Student: The target is protein ImpC from Enterobacterales: MLRINVCFDASKKVPAKIQQALRAEIEKEILSNYERGVVSVGKGSSAEVSISGVDDDEKKVIMQKLEDIWQSDSWLP

The starting design is an antibody Fv: VH: QVQLQESGPGLVKPSQTLSLTCSFSGFSINSPGQEVGWIRQPSGKGLEWLAHIGRSDRMNYNPSLKSRLTISKDTSKNQVSLKITSVTAADTAVYFCAHGSFLDIGTTYWGQGTLVTVSS VL: DIQMTQSTSSLSASVGDRVTITCRASQSKPYKLNWYQQKPGKAVKLLIYYKSNLASGVPSRFSGSGSGTDYTLTISSLQQEDFATYFCQQEGDYRYTFGQGTKLEIK

Here is the predicted structure of the unmutated complex.
Amino acid sequence: MLRINVCFDASKKVPAKIQQALRAEIEKEILSNYERGVVSVGKGSSAEVSISGVDDDEKKVIMQKLEDIWQSDSWLP
Amino acid sequence: QVQLQESGPGLVKPSQTLSLTCSFSGFSINSPGQEVGWIRQPSGKGLEWLAHIGRSDRMNYNPSLKSRLTISKDTSKNQVSLKITSVTAADTAVYFCAHGSFLDIGTTYWGQGTLVTVSS
Amino acid sequence: DIQMTQSTSSLSASVGDRVTITCRASQSKPYKLNWYQQKPGKAVKLLIYYKSNLASGVPSRFSGSGSGTDYTLTISSLQQEDFATYFCQQEGDYRYTFGQGTKLEIK
Repeated sequence: MLRINVCFDASKKVPAKIQQALRAEIEKEILSNYERGVVSVGKGSSAEVSISGVDDDEKKVIMQKLEDIWQSDSWLP
Repeated sequence: QVQLQESGPGLVKPSQTLSLTCSFSGFSINSPGQEVGWIRQPSGKGLEWLAHIGRSDRMNYNPSLKSRLTISKDTSKNQVSLKITSVTAADTAVYFCAHGSFLDIGTTYWGQGTLVTVSS
Repeated sequence: DIQMTQSTSSLSASVGDRVTITCRASQSKPYKLNWYQQKPGKAVKLLIYYKSNLASGVPSRFSGSGSGTDYTLTISSLQQEDFATYFCQQEGDYRYTFGQGTKLEIK
């Protein structure tokens, strides 16, 4: 089962609607290609991304898709 | 502490290739969400974004200059490089590299810039 | 593509003045609109991100506002260290676009 966790640094002001929109875009563009997957987007003590439940080659593909989503403005509310 | 330092040739002749290197510390471009880009500023003029690259090898270029630009990275050296082919006097500018992270919104660091002059 | 226009290239003011610098986007969708400060011999510094949020360590006399195509940076009481050039910037669609800059000079 694919798991994607995106964590923003809690010390930064990232609007909740941006976090919600990012989660929705990841569900639409990435998780839709998998039978089962979960994504969480939130804040924590440090900024990080974790991807699990897939092999290293697939992690690279998913990471590139995450970067593409971030750099696009199509998902912004 | 994040730091970036540009290095370049100072002077390049027209029609040659301009090569620039950004050396950085305080982050790894292999870390998720990190990116490094290039911006230039002709004397007395505004800022123009050129290119950026992140952890994946996806390269993003200013469309008006894309045919002349190549961005690359060397993660073992903490370096990002830019090449601009077929330079003219219009390419004379101060060149900056800059760091951003989509996970750490509201944080951006720039180098001090390096002047490149295109002259015969 | 979005173009960013700062119609005022240079502005003179005195310490203590309220200063407003304007920026216009060519399209009404820039969510990721930022403001930067550039001083000679210093690294460019982020002041405002996402229209109105202060970057870390930026004094509260700086504020950003705007919507649609029109955005402003305001300095409520100008200090000596605020004489610099100010740029607006839009990010999105895999690109970054800067305004031309507004130089703030001592009167």

How does it sit?

Tutor: All structures and outcomes here come from a prediction model, so real binding may differ. With each chain numbered sequentially, heavy-chain CDR-H2 meets a polar helix face bearing target Gln64, Glu67, Asp68 and Gln71. CDR-H3 covers hydrophobic target Phe8, Val14, Val49 and Trp70, while the light chain lies around target Ile18, Gln71 and Leu76. This design is our first reference, the best so far.

Student: Heavy-chain Leu103 touches target Ala47, Glu48 and Val49, and heavy-chain Ile105 touches target Phe8, Val14 and Trp70. What about lysine in place of Leu103 and valine in place of Ile105?

Tutor: Predicted affinity falls sharply, and no reliable pose emerges. Adding charge and trimming a side chain may both suit this greasy surface poorly.

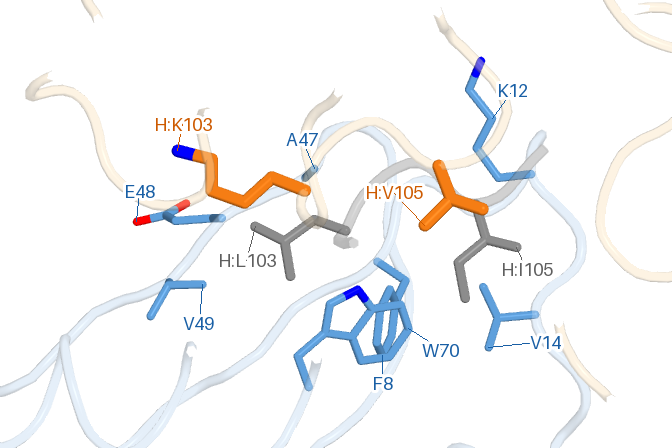
Heavy-chain Lys103 and Val105 near target Phe8, Val49 and Trp70, with old side chains gray, new ones orange and target residues blue. These views use one predicted model apiece and draw its polar contacts as dashes; only those that persist from model to model count as bonds in the text.

Student: Heavy-chain Asp104 pairs with target Lys12 near Asp9; light-chain Asp93 bonds to target Gln71's backbone near Asp73. And lysine in place of Asp104 with serine in place of Asp93?

Tutor: This variant is predicted to bind worse. Its placement is uncertain, though lysine could repel target Lys12.

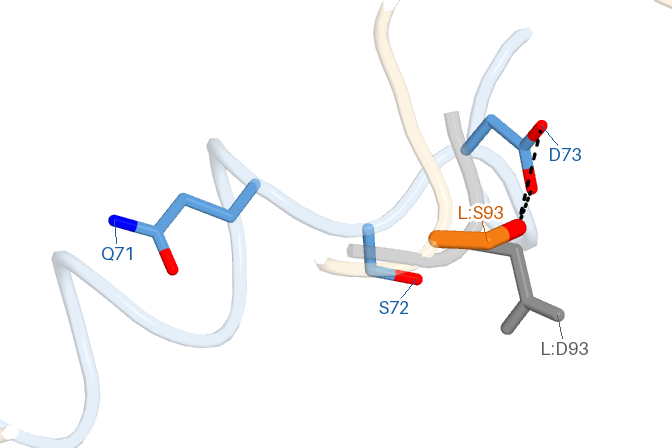
Light-chain Ser93 with target Gln71, Ser72 and Asp73.

Student: What about tyrosine in place of light-chain Lys32, which bonds to target Trp70's backbone and touches Leu76?

Tutor: Computed binding hardly moves. Tyrosine reaches target Ile18, and light-chain Pro30 and Tyr50 gain contacts while Tyr31 loses its own, perhaps an even trade.

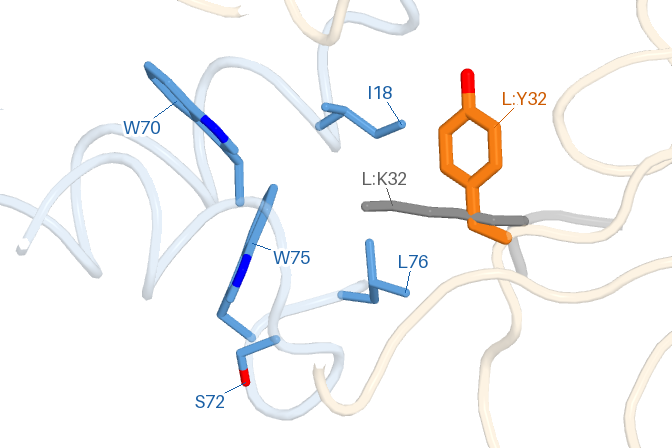
Light-chain Tyr32 with target Ile18, Trp70 and Leu76.

Student: Heavy-chain Ser56 touches target Gln64 and hydrogen-bonds to Glu67; heavy-chain Phe102 rests against target Trp70. Suppose we put leucine in place of Ser56 and aspartate in place of Phe102?

Tutor: Computed binding drops steeply. Without a trustworthy pose, contacts cannot explain why.

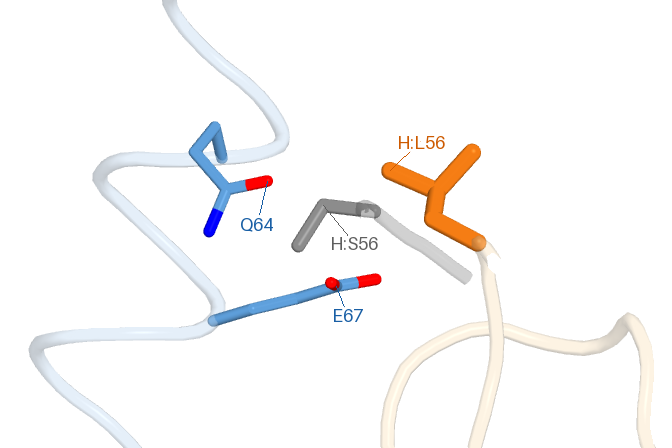
Heavy-chain Leu56 with target Gln64 and Glu67.

Student: At those same heavy-chain sites, how about leucine in place of Ser56 and tyrosine in place of Phe102?

Tutor: Predicted affinity stays about level. Leucine keeps target Gln64 but loses the Glu67 bonds, while tyrosine touches Trp70 and Gln71. Leucine is thus tolerable here, suggesting the previous drop involves aspartate in that particular combination.

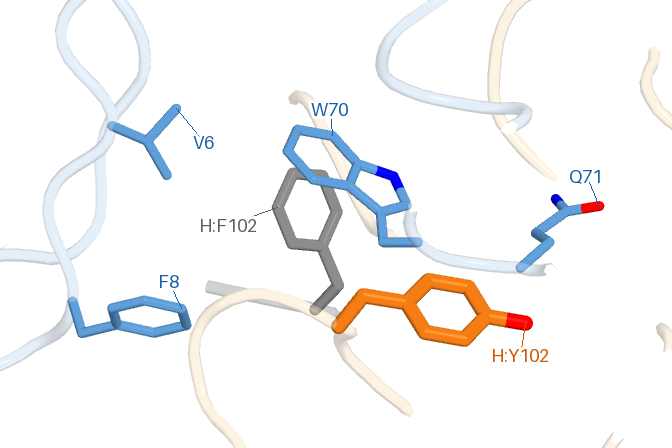
Heavy-chain Tyr102 with target Trp70 and Gln71.

Student: Light-chain Lys29 has no steady target contact. What does tyrosine in its place do?

Tutor: It performs much the same in silico. The ring only grazes target Asp73, probably too lightly to matter.

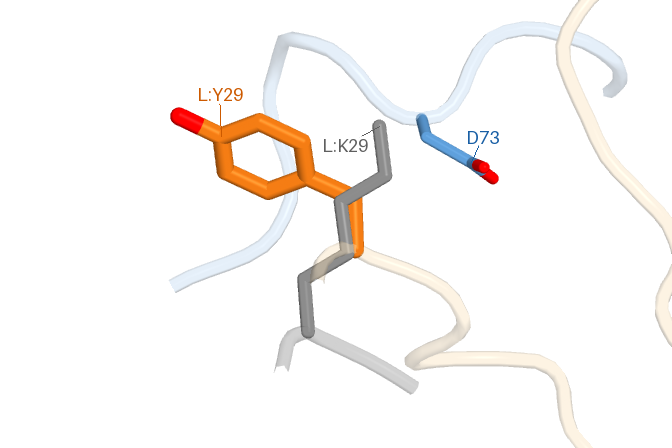
Light-chain Tyr29 with target Asp73.

Student: Heavy-chain Arg55 bonds through its backbone to target Glu67, and heavy-chain Asn60 bonds to target Gln71. What about serine in place of Arg55 and tyrosine in place of Asn60?

Tutor: The pair is predicted to strengthen binding, and this variant becomes the reference. Serine keeps the backbone bond and adds a side-chain bond to target Glu67; tyrosine bonds to Asp68 and lies against Gln71. Hydroxyl donors plausibly suit these carboxylates, though neither replacement earns the credit alone.

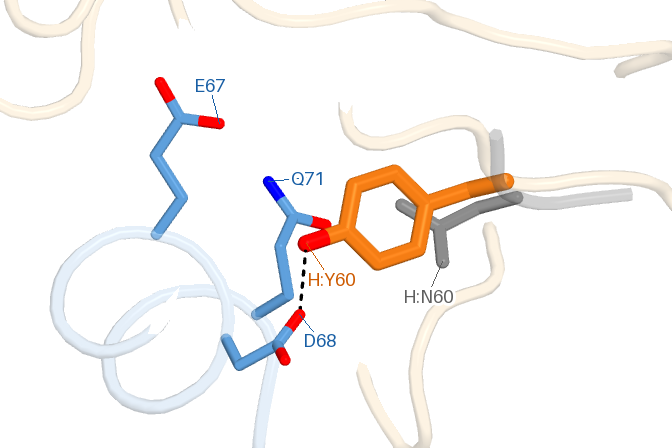
Heavy-chain Tyr60 with target Glu67, Asp68 and Gln71.

Student: Heavy-chain Arg58 lies against target Asp68 in a salt bridge, and light-chain Asp93 sits near target Asp73. And lysine in place of Arg58 with threonine in place of Asp93?

Tutor: Predicted affinity falls. Lysine keeps the bridge and touches target Gln64, while threonine removes a like charge and bonds to Gln71's backbone, so the contacts leave the decline unexplained.

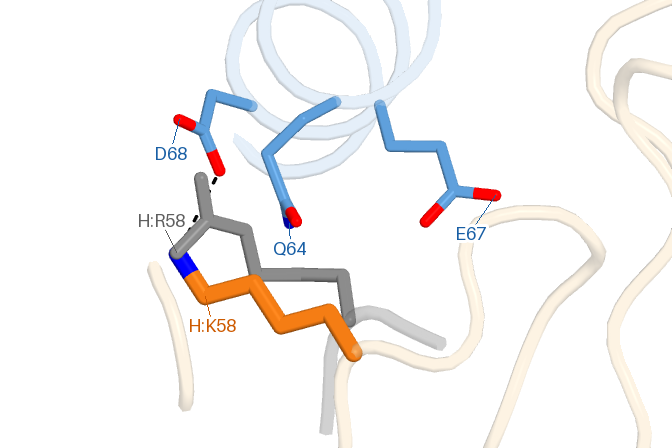
Heavy-chain Lys58 with target Gln64, Glu67 and Asp68.

Student: How about serine in place of heavy-chain Thr107, which bonds to target Lys12, plus serine in place of that same light-chain Asp93?

Tutor: Computed binding is essentially unchanged. The bond to target Lys12 survives, and light-chain Ser93 bonds to target Gln71 and Asp73. Its tolerance here suggests heavy-chain Lys104 causes the earlier loss, although the backgrounds differ.

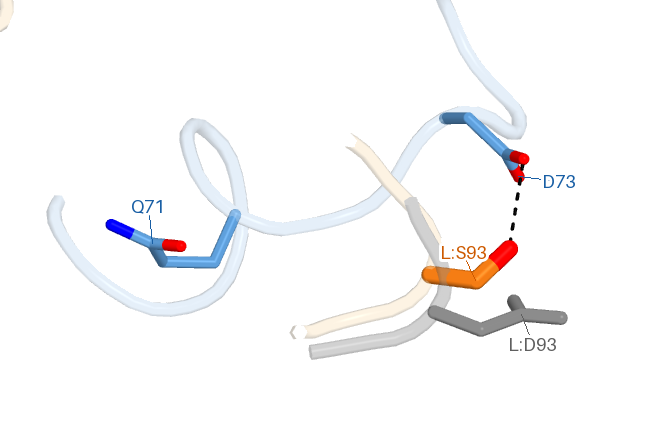
Light-chain Ser93 with target Gln71 and Asp73.

Student: What about tryptophan in place of heavy-chain Ile105, which touches target Phe8, Val14 and Trp70?

Tutor: Predicted affinity rises, making this the reference. Tryptophan contacts target Val14, Ile18 and Trp70, while heavy-chain Leu103 picks up target Phe8. The broad ring probably fills this hydrophobic patch more completely, and here a single replacement takes the credit.

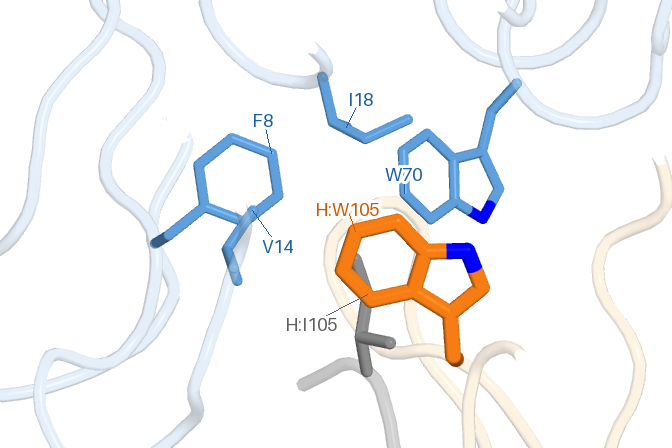
Heavy-chain Trp105 with target Phe8, Val14, Ile18 and Trp70.

Student: Light-chain Glu91 skims target Trp70, and light-chain Gly92 skims target Gln71 and Asp73. Suppose we put tryptophan in place of Glu91 and tyrosine in place of Gly92?

Tutor: That underperforms in silico. The rings meet target Trp70 and Asp73 respectively, but light-chain Asp93 loses its bond to target Gln71. A salt bridge this reference has between light-chain Lys29 and target Asp73 also goes. The bulk may displace the loop.

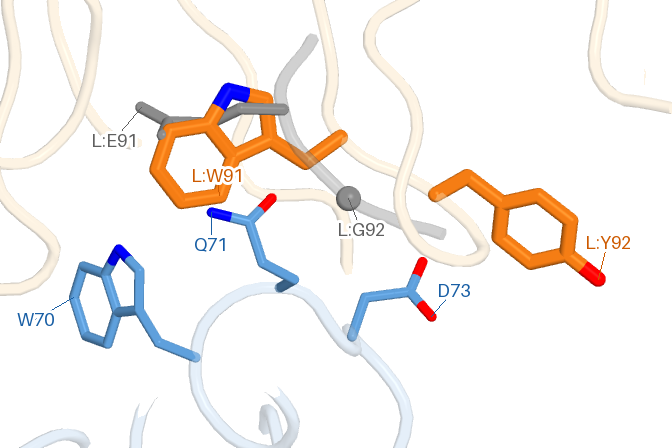
Light-chain Trp91 and Tyr92 with target Trp70, Gln71 and Asp73.

Student: And just valine in place of light-chain Gly92?

Tutor: Computed binding goes down. Valine touches target Asp73, but heavy-chain Ser55 loses its bonds to target Glu67, and heavy-chain Glu35 its bond to target Gln71. A side chain here may shift how the whole antibody sits.

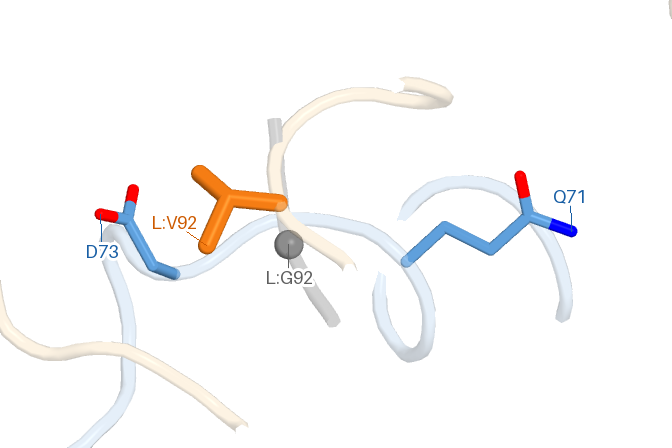
Light-chain Val92 with target Gln71 and Asp73.

Student: Heavy-chain Arg58 pairs with target Asp68. Heavy-chain Phe102 now touches target Val49, Met63, Leu66 and Trp70. What about asparagine in place of Arg58 and aspartate in place of Phe102?

Tutor: This variant is predicted to bind better and becomes the reference. Asparagine bonds to target Asp68 and Gln64's backbone and touches Glu67. Aspartate stays against Trp70 and bonds to Gln71, while heavy-chain Leu103 gains a backbone bond with target Asp9. These bonds may outweigh the lost packing and salt bridge. Since the same aspartate fares badly alongside heavy-chain Leu56 in the starting design, its value seems to depend on its surroundings.

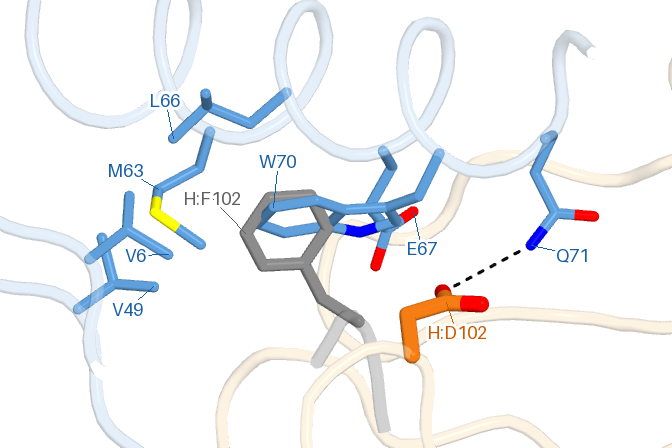
Heavy-chain Asp102 with target Val49, Met63, Trp70 and Gln71.

Student: Light-chain Lys29 pairs with target Asp73, and light-chain Asp93 bonds to target Gln71's backbone. How about tyrosine in place of Lys29 and glycine in place of Asp93?

Tutor: Together they are predicted to weaken binding greatly. Tyrosine merely brushes target Leu76, and glycine's backbone bonds to Asp73 instead of Gln71. Unlike in the starting design, lysine now has a salt bridge to lose, and glycine may also loosen its loop.

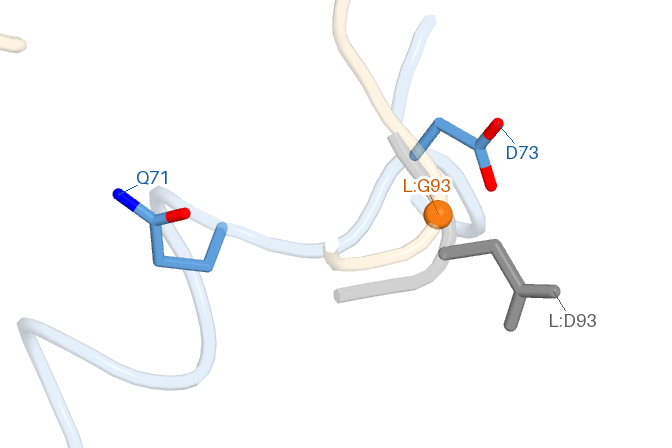
Light-chain Gly93 with target Gln71 and Asp73.

Student: Heavy-chain Pro32 touches target Val49 and Met63. Heavy-chain Ser56 nestles against the target helix, its backbone bonding to Gln64 and Glu67. And phenylalanine in place of Pro32 with leucine in place of Ser56?

Tutor: Predicted affinity falls a long way. Phenylalanine adds target Leu66, Glu67 and Trp70 to its contacts, but leucine lacks serine's backbone bonds, and heavy-chain Ser55 loses its own. The larger residues may push CDR-H2 out of position.

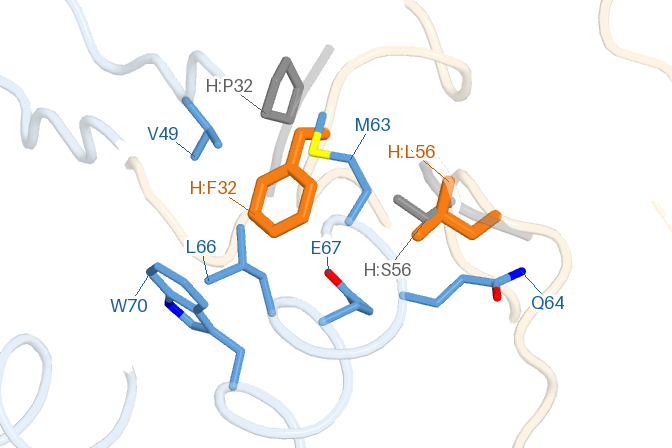
Heavy-chain Phe32 and Leu56 with target Val49, Met63, Gln64 and Glu67.

Student: What if phenylalanine in place of heavy-chain Pro32 comes with proline in place of heavy-chain Trp105, which now covers target Phe8, Val14 and Ile18?

Tutor: The variant underperforms badly in silico. Phenylalanine again adds helix contacts, but proline leaves the hydrophobic patch for target Lys12. Uncovering that patch is probably costly, though phenylalanine may share the blame.

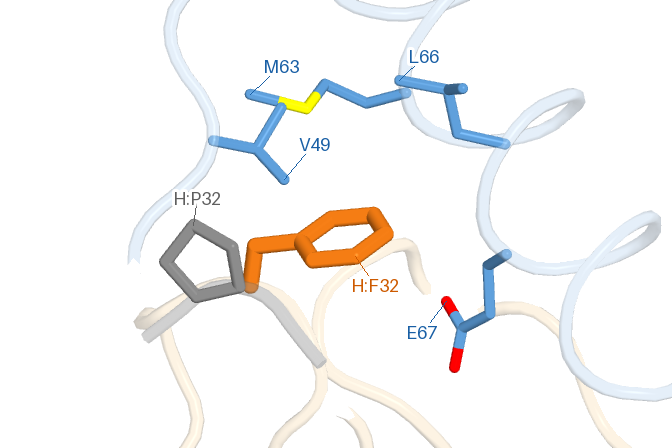
Heavy-chain Phe32 with target Val49, Met63, Leu66 and Glu67.

Student: Heavy-chain Tyr60 bonds to target Asp68 and touches Gln71; heavy-chain Asp102 touches target Trp70 and bonds to Gln71. What about asparagine in place of Tyr60 and serine in place of Asp102?

Tutor: Computed binding goes far down. Asparagine bonds to target Gln71, and serine bonds to Glu67 while touching Trp70. However, heavy-chain Ser55, Ser56 and Asn58 lose bonds to the helix, which suggests an interdependent network.

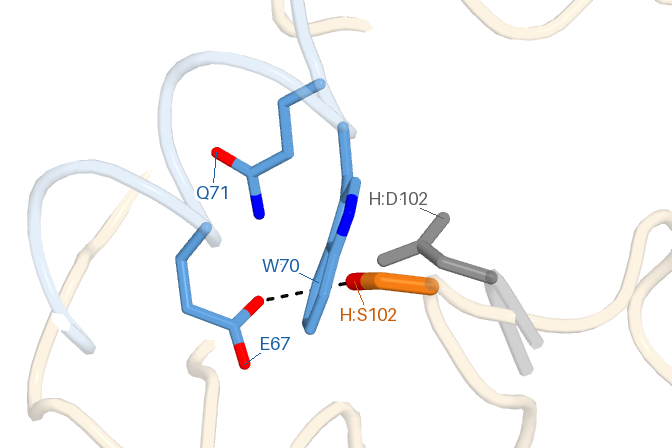
Heavy-chain Ser102 with target Glu67, Trp70 and Gln71.

Student: Which design comes out best overall?

Tutor: The one carrying heavy-chain Ser55, Asn58, Tyr60, Asp102 and Trp105, with the light chain unchanged. It is predicted to bind far better than the start, with a confidently modelled interface: VH: QVQLQESGPGLVKPSQTLSLTCSFSGFSINSPGQEVGWIRQPSGKGLEWLAHIGSSDNMYYNPSLKSRLTISKDTSKNQVSLKITSVTAADTAVYFCAHGSDLDWGTTYWGQGTLVTVSS VL: DIQMTQSTSSLSASVGDRVTITCRASQSKPYKLNWYQQKPGKAVKLLIYYKSNLASGVPSRFSGSGSGTDYTLTISSLQQEDFATYFCQQEGDYRYTFGQGTKLEIK

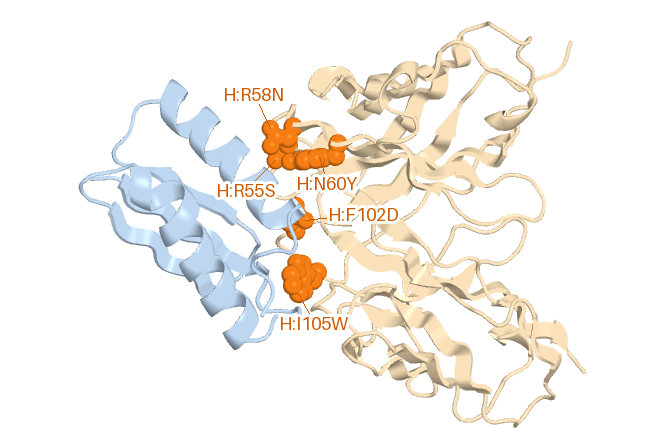
The final complex, with the target pale blue, the binder pale orange and the replaced side chains as orange spheres.

Student: So what does this target want from a binder?

Tutor: The predictions favor a large aromatic at heavy-chain 105 over target Phe8, Val14 and Ile18. Beside it, they favor keeping hydrophobic heavy-chain Leu103, and heavy-chain Asp104 paired with target Lys12.

Along target Gln64, Glu67, Asp68 and Gln71, they favor a hydrogen-bond network from heavy-chain Ser55, Ser56, Asn58, Tyr60 and Asp102, with that aspartate supported only in this company. In the light chain, they favor keeping tiny Gly92, Lys29 paired with target Asp73, and the backbones of Asp93 and Tyr94 against target Gln71.

They disfavor bulk at light-chain 92 and, on evidence from paired replacements only, phenylalanine at heavy-chain 32, lysine at heavy-chain 103 or 104, smaller residues at heavy-chain 105 and glycine at light-chain 93. Extra packing seems a poor bargain when it costs hydrogen bonds to the target helix.